User: The target is CSON005956, a protein from Diptera.

Target sequence: MTLARNVTALSGKSAYLSCRVINLGNKTVSFVRHRDLHILTVGTYTYTSDQRFTATYHRDINEWTLQIKWAQKRDAGAYECQISTQPVKSFSIDLNIVGKLHIKQKKISSSNFYLVEY

Starting nanobody, numbered sequentially along the chain: QVQLQESGGGTVQPGGSLKLSCSAAPETNVFRGTVGWFRQAPGQEREFVAGIIMLLRSTYYADSVKGRFTISRDNAMNAVYLQMNSVKAEDTAVYYCAARSPDSRKSGESYFDYWGQGTQVTVSS

In silico complex, binder last:
């Protein structure tokens, strides 16, 4: 019971991971992917060569948002929003990627789609 | 050519402790960037365990090991350690260390410049 937030996104769509930071001052917010310790963004700069990742700051609500374009199942897992304080403060976000109900399955007679958690 | 060497693996009882080491030749800079421990059990994908990112001055742990494992480095930056406490059966795996030097420009799936050969940890009751 250590997860601060769970986010679910559809495969092939953008995922949005957000973290609110009050009184940031001159500190930097970074997003890190736990799976491979990849630094994704530092501030609004996309540090990774994977251009699907973009960080945006929403000043009015003090929110940093990481966008992952065309999210895939392999993007699922833990991410961390980190603030460069001493000591470092961080906020973990679990990303879940789900598919549509009718993908390659023929057991269901309906063509309706639900967003499901895997 | 840099080679990482893991050591300290072996058999340990549940609830026990084990300390893994990963070393490289002196005066290489391989442990001054990002270092990490990963593990792979048979039939499973390799998974993240613990890491240090020097650029961010931060340590990171997988949720499954938080509070039980501690990553550290020696003062000379020639070795990285994984202290494993309160081990569980699910910790059984081959443990790999990996390093990305501060000058690395790698991206994508081959993010780390160097990988060790692995050391087996077996938790048996």
């Amino acid at each position: 019971m250590t997860l601060a937030r769970n986010v679910t996104a559809l495969s092939g769509k953008s995922a949005y991971l957000s973290c609110r930071v009050i009184n940031l001052g001159n500190k930097t917010v970074s997003f890190v992917r736990h799976r491979d310790l990849h630094i994704l963004t530092v501030g609004t700069y996309t540090y990774t060569s994977d251009q699907r990742f973009t960080a945006t700051y929403h000043r009015d609500i003090n929110e940093w948002t990481l966008q992952i374009k065309w999210a895939q199942k392999r993007d699922a897992g833990a991410y961390e929003c980190q603030i460069s304080t001493q000591p470092v403060k961080s906020f973990s976000i679990d990303l879940n990627i789900v598919g549509k109900l009718h993908i390659k399955q023929k057991k269901i007679s309906s063509s309706n789609f639900y967003l499901v958690e895997y | 050519q840099v080679q990482l060497q893991e050591s300290g693996g072996g058999t340990v009882q549940p609830g026990g402790s084990l300390k893994l080491s990963c070393s490289a030749a002196p005066e290489t800079n391989v442990f001054r960037g990002t270092v990490g421990w990963f593990r792979q059990a048979p039939g499973q994908e390799r998974e993240f365990v613990a890491g240090i990112i020097m650029l961010l001055r931060s340590t990171y742990y997988a949720d499954s090991v938080k509070g039980r494992f501690t990553i550290s480095r020696d003062n000379a930056m020639n070795a990285v350690y994984l202290q494993m406490n309160s081990v569980k059966a699910e910790d059984t795996a081959v443990y790999y260390c990996a390093a990305r030097s501060p000058d690395s420009r790698k991206s994508g799936e081959s993010y780390f410049d160097y990988w060790g050969q692995g050391t087996q940890v077996t938790v048996s009751s």

Reply: The structures and every gain or loss in binding are computational predictions, with no measurement to confirm them.

User: The first round makes L56I and S58R in the binder's CDR2. L56 rests against target S30, I39 and Q82, and S58 hydrogen-bonds to Q82. Is my colleague right to expect poorer binding than with the starting design?

Reply: Yes, predicted binding is much poorer, and no reliable complex emerges. A branch near the backbone or a long, charged arginine may fit badly here, but their effects cannot be separated.

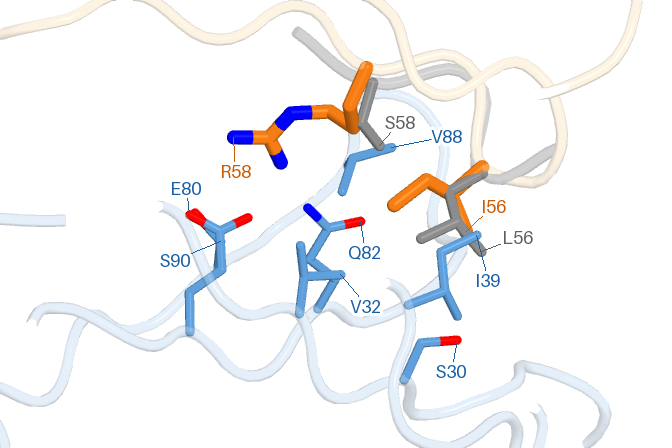
L56I and S58R near target S30, I39 and Q82, with old side chains gray, new ones orange and target residues blue. Dashes in these pictures mark polar contacts in a single prediction; a bond that most other predictions lack is treated as absent in the text.

User: Binder T28 in CDR1 and T59 in CDR2 have no lasting target contact. With T28S and T59L, would predicted binding get stronger?

Reply: No, it would stay about the same. Neither new residue engages the target, which probably explains it. The starting sequence remains the working design.

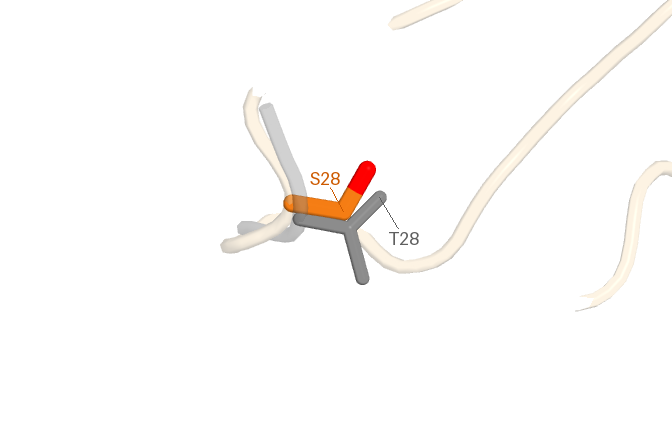
T28S, with no target residue close enough to draw.

User: Is L56I worth pursuing alongside F112Y in CDR3? Binder L56 touches target S30, I39 and Q82, and F112 touches target L37.

Reply: No, this pair is predicted to bind worse, with no dependable pose. L56I is common to both setbacks, which casts suspicion on it without isolating it.

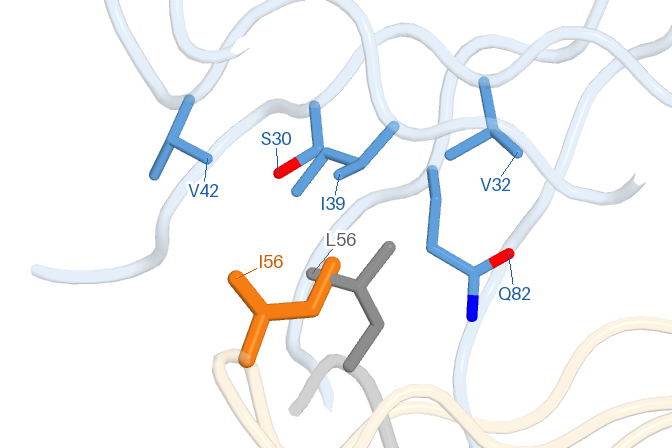
L56I beside target S30, I39 and Q82.

User: Binder G51 grazes target L37, and E109 grazes target R74. Binder Y60 lies against target V32, L37 and E80 and hydrogen-bonds to Q82. With G51F, Y60H and E109Y, does the model hold on as well as before?

Reply: No, its predicted hold is far weaker, and its placement is uncertain. A ring may not fit where glycine sat, and histidine may suit the hydrophobic patch less well.

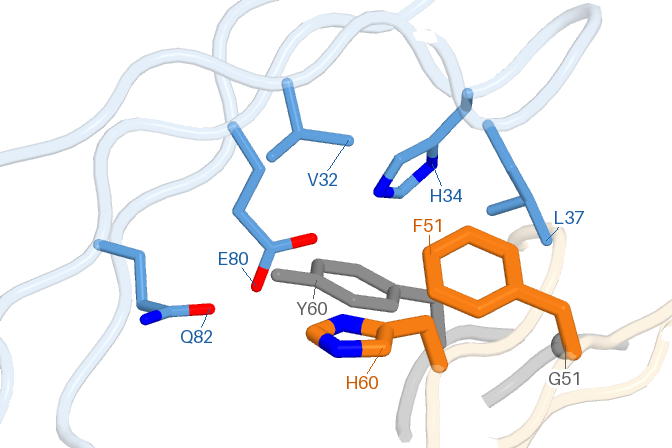
Y60H and G51F laid onto the earlier pose, near target V32, L37 and Q82.

User: Next come V35I, I53Y and G108T. Binder I53 sits on target V32, L37 and I39, while V35 brushes L37 and G108 brushes target D36, H38 and S49. My colleague expects weaker binding. Is that the prediction?

Reply: Yes, much weaker, and the complex cannot be modelled with confidence. All three replacements add bulk, so crowding is plausible, perhaps where tyrosine meets the aliphatic patch.

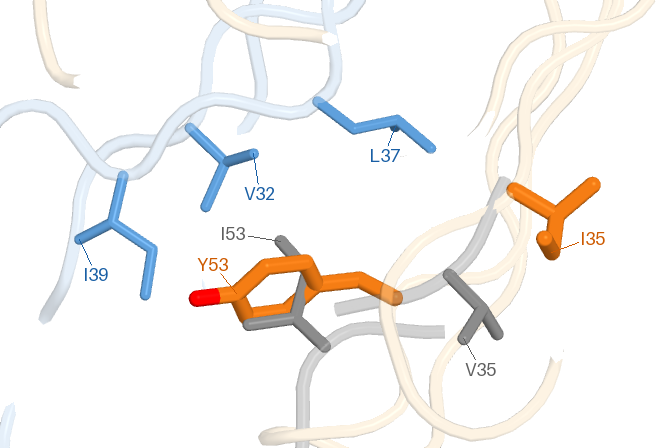
I53Y and V35I near target V32, L37 and I39.

User: Would I52P, L56F and S58G strengthen modelled binding? Binder I52 just reaches target L37, L56 contacts S30, I39 and Q82, and S58 bonds to Q82.

Reply: No, it would weaken sharply, leaving no trustworthy pose. Proline and glycine could both disturb the shape of CDR2, and glycine has no hydroxyl to offer target Q82. The working design is still the starting one.

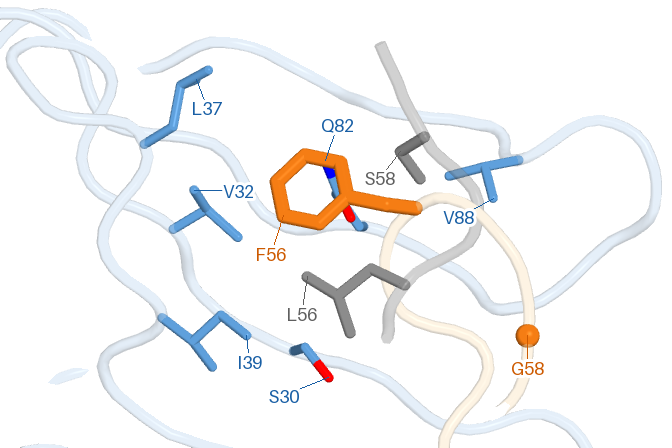
L56F and S58G near target I39, Q82 and V88.

User: Is Y60L with G108F worth pursuing? Binder Y60 covers target V32, L37 and E80 and bonds to Q82, while G108 only skims D36, H38 and S49.

Reply: Yes, it is predicted to bind far better and becomes the working design. L60 keeps the contacts with V32, L37 and E80 without the hydrogen bond, and F108 meets target D50. Binder S58 gains target V88, while I53 loses L37 and L56 loses Q82. The smaller leucine may let CDR2 settle better, though the credit belongs to the pair.

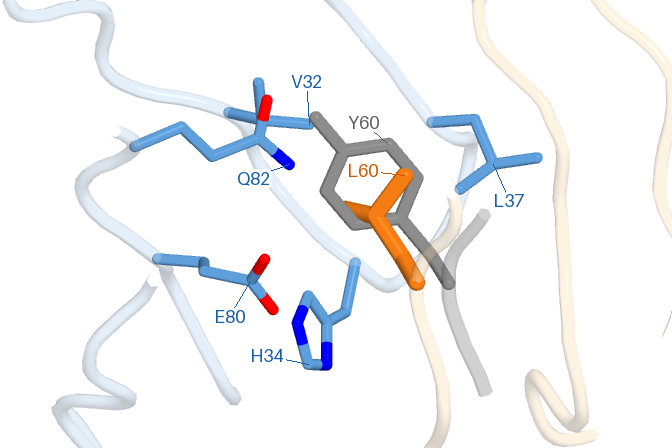
Y60L among target V32, L37, E80 and Q82.

User: Binder L60 now sits on target V32, L37 and E80, and S107 lightly touches target H38 and S49. With L60Y and S107A, is the predicted grip as good?

Reply: No, it is far poorer, with no convincing docked arrangement. That fits a preference for leucine at 60, although losing the serine hydroxyl could also matter.

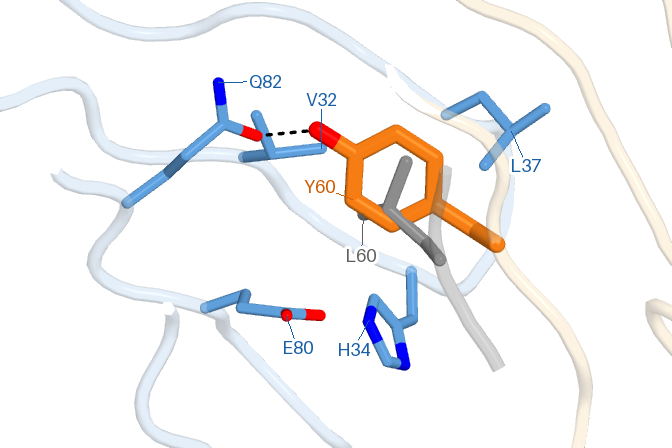
L60Y near target V32, L37, E80 and Q82.

User: My colleague thinks L56F and S58G would weaken this working design. Binder L56 touches target S30 and I39, and S58 bonds to Q82 and touches V88. Do the predictions agree?

Reply: Yes, computed binding drops steeply. F56 adds contacts with target V32 and V42, and binder L60 reaches Q82, but G58 loses the hydrogen bond and only grazes V88. The extra contacts apparently cannot offset the missing serine, or the ring itself fits awkwardly.

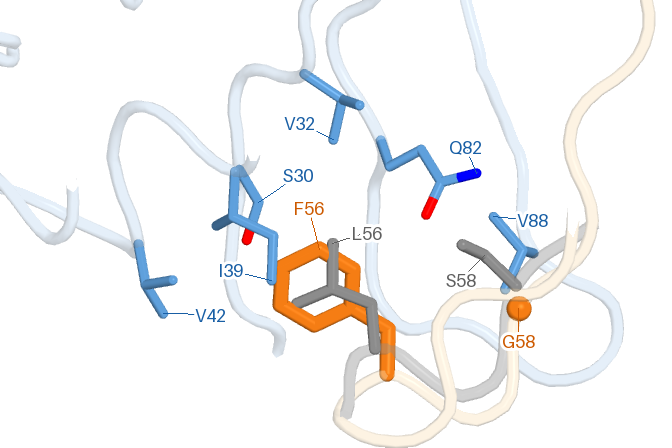
L56F and S58G beside target V32, I39, V42, Q82 and V88.

User: In CDR3, binder F108 touches target D50, E109 skims R35 and R74, and F112 lies against D36 and L37. Would F108G, E109L and F112Y make binding stronger?

Reply: Yes, it is predicted to get stronger, and this becomes the working design. The G108 backbone hydrogen-bonds to target D36, L109 leans on D36, and Y112 touches it and bonds to its backbone. Binder R100 and the R105 backbone gain bonds to target H38, and the P102 backbone to Y47, while binder Y111 leaves H38. Glycine's flexibility and the removal of a negative charge near D36 may let the loop reseat.

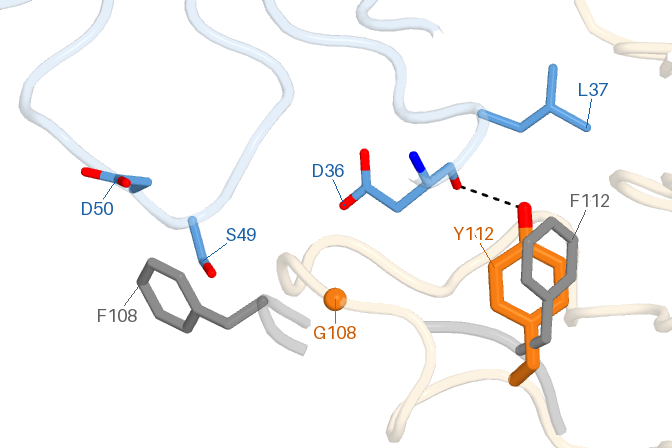
F112Y and F108G near target D36, L37, S49 and D50.

User: Is L55W with G108F worth pursuing? Binder L55, in CDR2, rests on target I39 and Y47, and the G108 backbone bonds to D36.

Reply: No, predicted binding is far worse, and no pose is reliable. Tryptophan may be too large. F108 belonged to an earlier improvement, so any harm from it presumably depends on the surrounding loop.

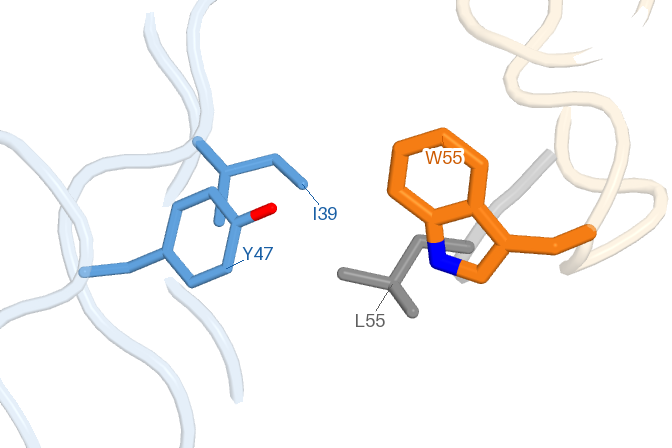
L55W laid onto the earlier pose, beside target I39 and Y47.

User: Binder L55 touches target I39 and Y47, S107 now hydrogen-bonds to R33, and G108 bonds to D36. With L55M, S107E and G108T, does the model hold on equally well?

Reply: No, its computed hold is much weaker. M55 keeps both contacts, but E107 bonds to target S49 instead, and T108 makes no lasting contact. Binder Y111 returns to target H38, while the bonds from R100 and R105 to H38 and from P102 to Y47 vanish. The CDR3 replacements seem to undo the loop's new seating.

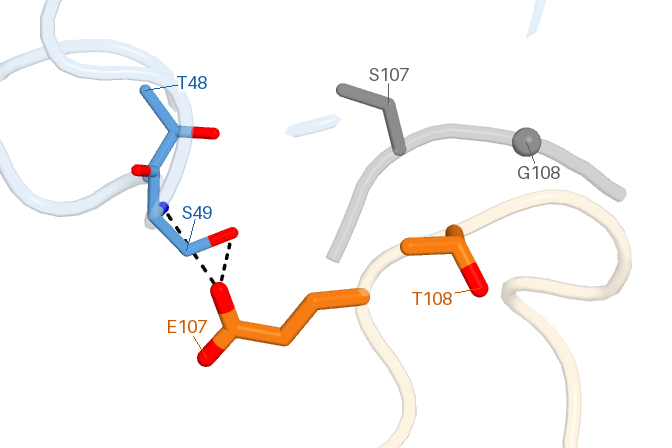
S107E and G108T near target T48 and S49, with the old binder laid onto the new pose.

User: My colleague expects G51A, L55F and G108D to bind more poorly. Binder G51 brushes target L37, L55 contacts I39 and Y47, and G108 bonds to D36. Is that so?

Reply: Yes, the prediction is far poorer, without a credible complex. Aspartate at 108 could be repelled by target D36, and added bulk at 51 or 55 may contribute.

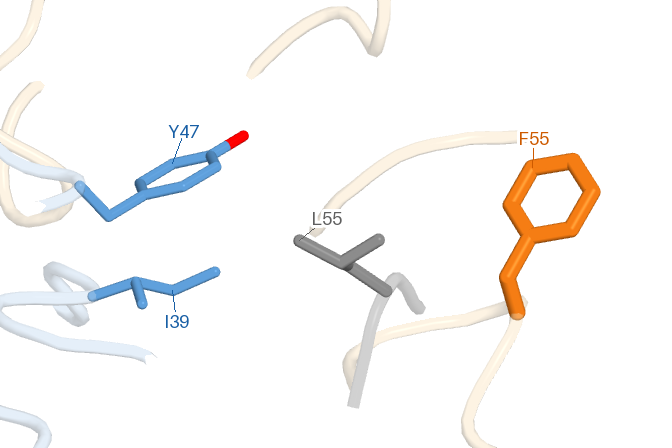
L55F laid onto the earlier pose, near target I39 and Y47.

User: Binder R100, in CDR3, hydrogen-bonds to target H38, and L55 lies on I39 and Y47. Would L55I and R100D raise predicted affinity?

Reply: No, it would fall a long way. I55 keeps only Y47, and D100 has no stable partner. Binder P102 loses its bond to Y47, and R105 its bonds to H38 and Y47, while Y111 meets target H38 and Y112 meets L37. Reversing the charge at 100 probably unsettles CDR3.

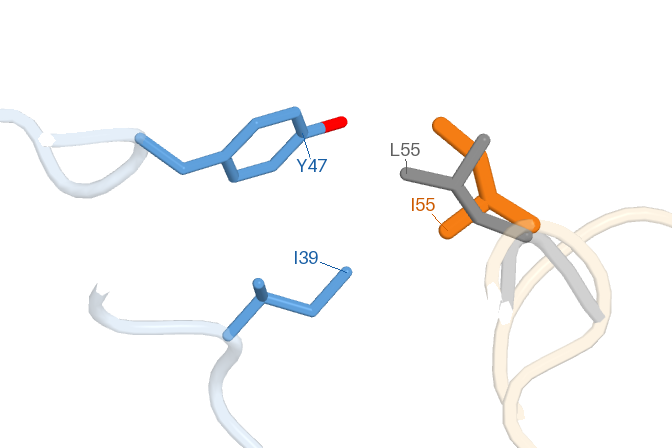
L55I beside target I39 and Y47.

User: Is L60I with R105L worth pursuing? Binder L60 touches target V32, L37 and E80. R105 lies along target Y47, bonding to Y45 and Y47 through its side chain and to H38, T48 and S49 through its backbone.

Reply: No, it is predicted to bind worse. L105 retains the backbone bonds and the Y47 contact but loses the side-chain bonds. I60 adds target H34 and Q82, and binder D63 bonds to target S92. Those gains seem not to replace what arginine's polar tip supplies, though isoleucine may share the blame.

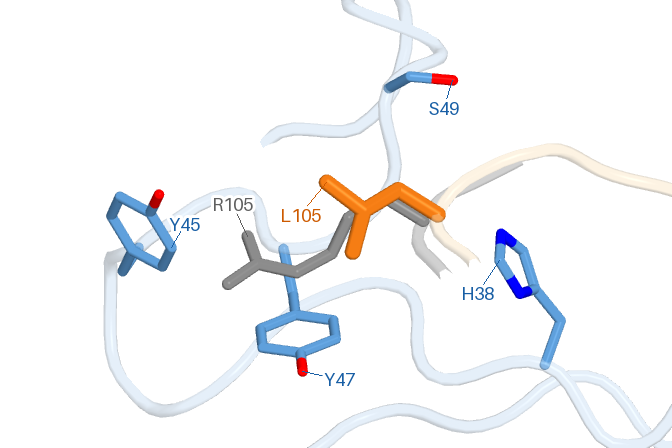
R105L near target H38, Y45, Y47 and S49.

User: Binder L55 rests on target I39 and Y47, S104 grazes Y47, and Y112 touches D36 and bonds to its backbone. With L55I, S104N and Y112F, does it still hold on as well?

Reply: Yes, about as well in the prediction, so the working design stays. I55 keeps both contacts, N104 has none that persist, and F112 touches D36 and L37 without the hydrogen bond. Binder R105 also loses a bond to Y47. The hydroxyl at 112 appears dispensable, and tolerance of L55I here points to R100D as the likelier cause of that earlier drop.

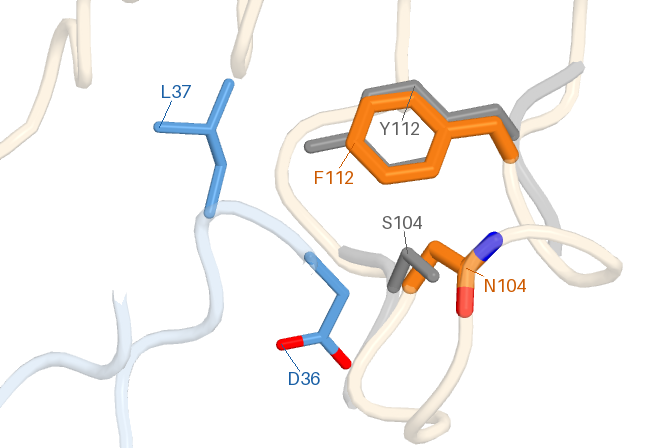
Y112F and S104N, with target D36 and L37.

User: Which design is best overall, and what does this target want?

Reply: The best carries Y60L, E109L and F112Y, with glycine restored at 108. It has a confidently modelled interface and is predicted to bind far better than the start.

Final sequence: QVQLQESGGGTVQPGGSLKLSCSAAPETNVFRGTVGWFRQAPGQEREFVAGIIMLLRSTLYADSVKGRFTISRDNAMNAVYLQMNSVKAEDTAVYYCAARSPDSRKSGLSYYDYWGQGTQVTVSS

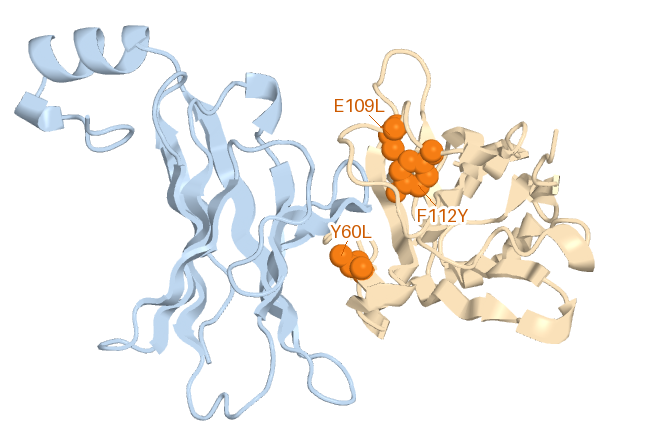
The whole final complex, with the target pale blue, the binder pale orange and side chains that differ from the start as orange spheres.

The predictions favor medium-sized aliphatic residues against the target's V32, L37 and I39 patch: binder I53, L56 and L60, with leucine or isoleucine at 55 reaching target Y47. Binder T34 and framework F48 also cover L37, and serine at 58 supplies a hydrogen bond to target Q82.

In CDR3, they favor arginine at 100 for target H38 and at 105 for Y45 and Y47, and serine at 107 for R33. Around target D36, they favor glycine at 108, leucine at 109 and either tyrosine or phenylalanine at 112.

They weigh against larger side chains at 51 and 53, aromatics at 55 and 56, and acidic residues at 100, 107 or 108. Each of these comes with other replacements, so the warnings apply most firmly to the combinations modelled.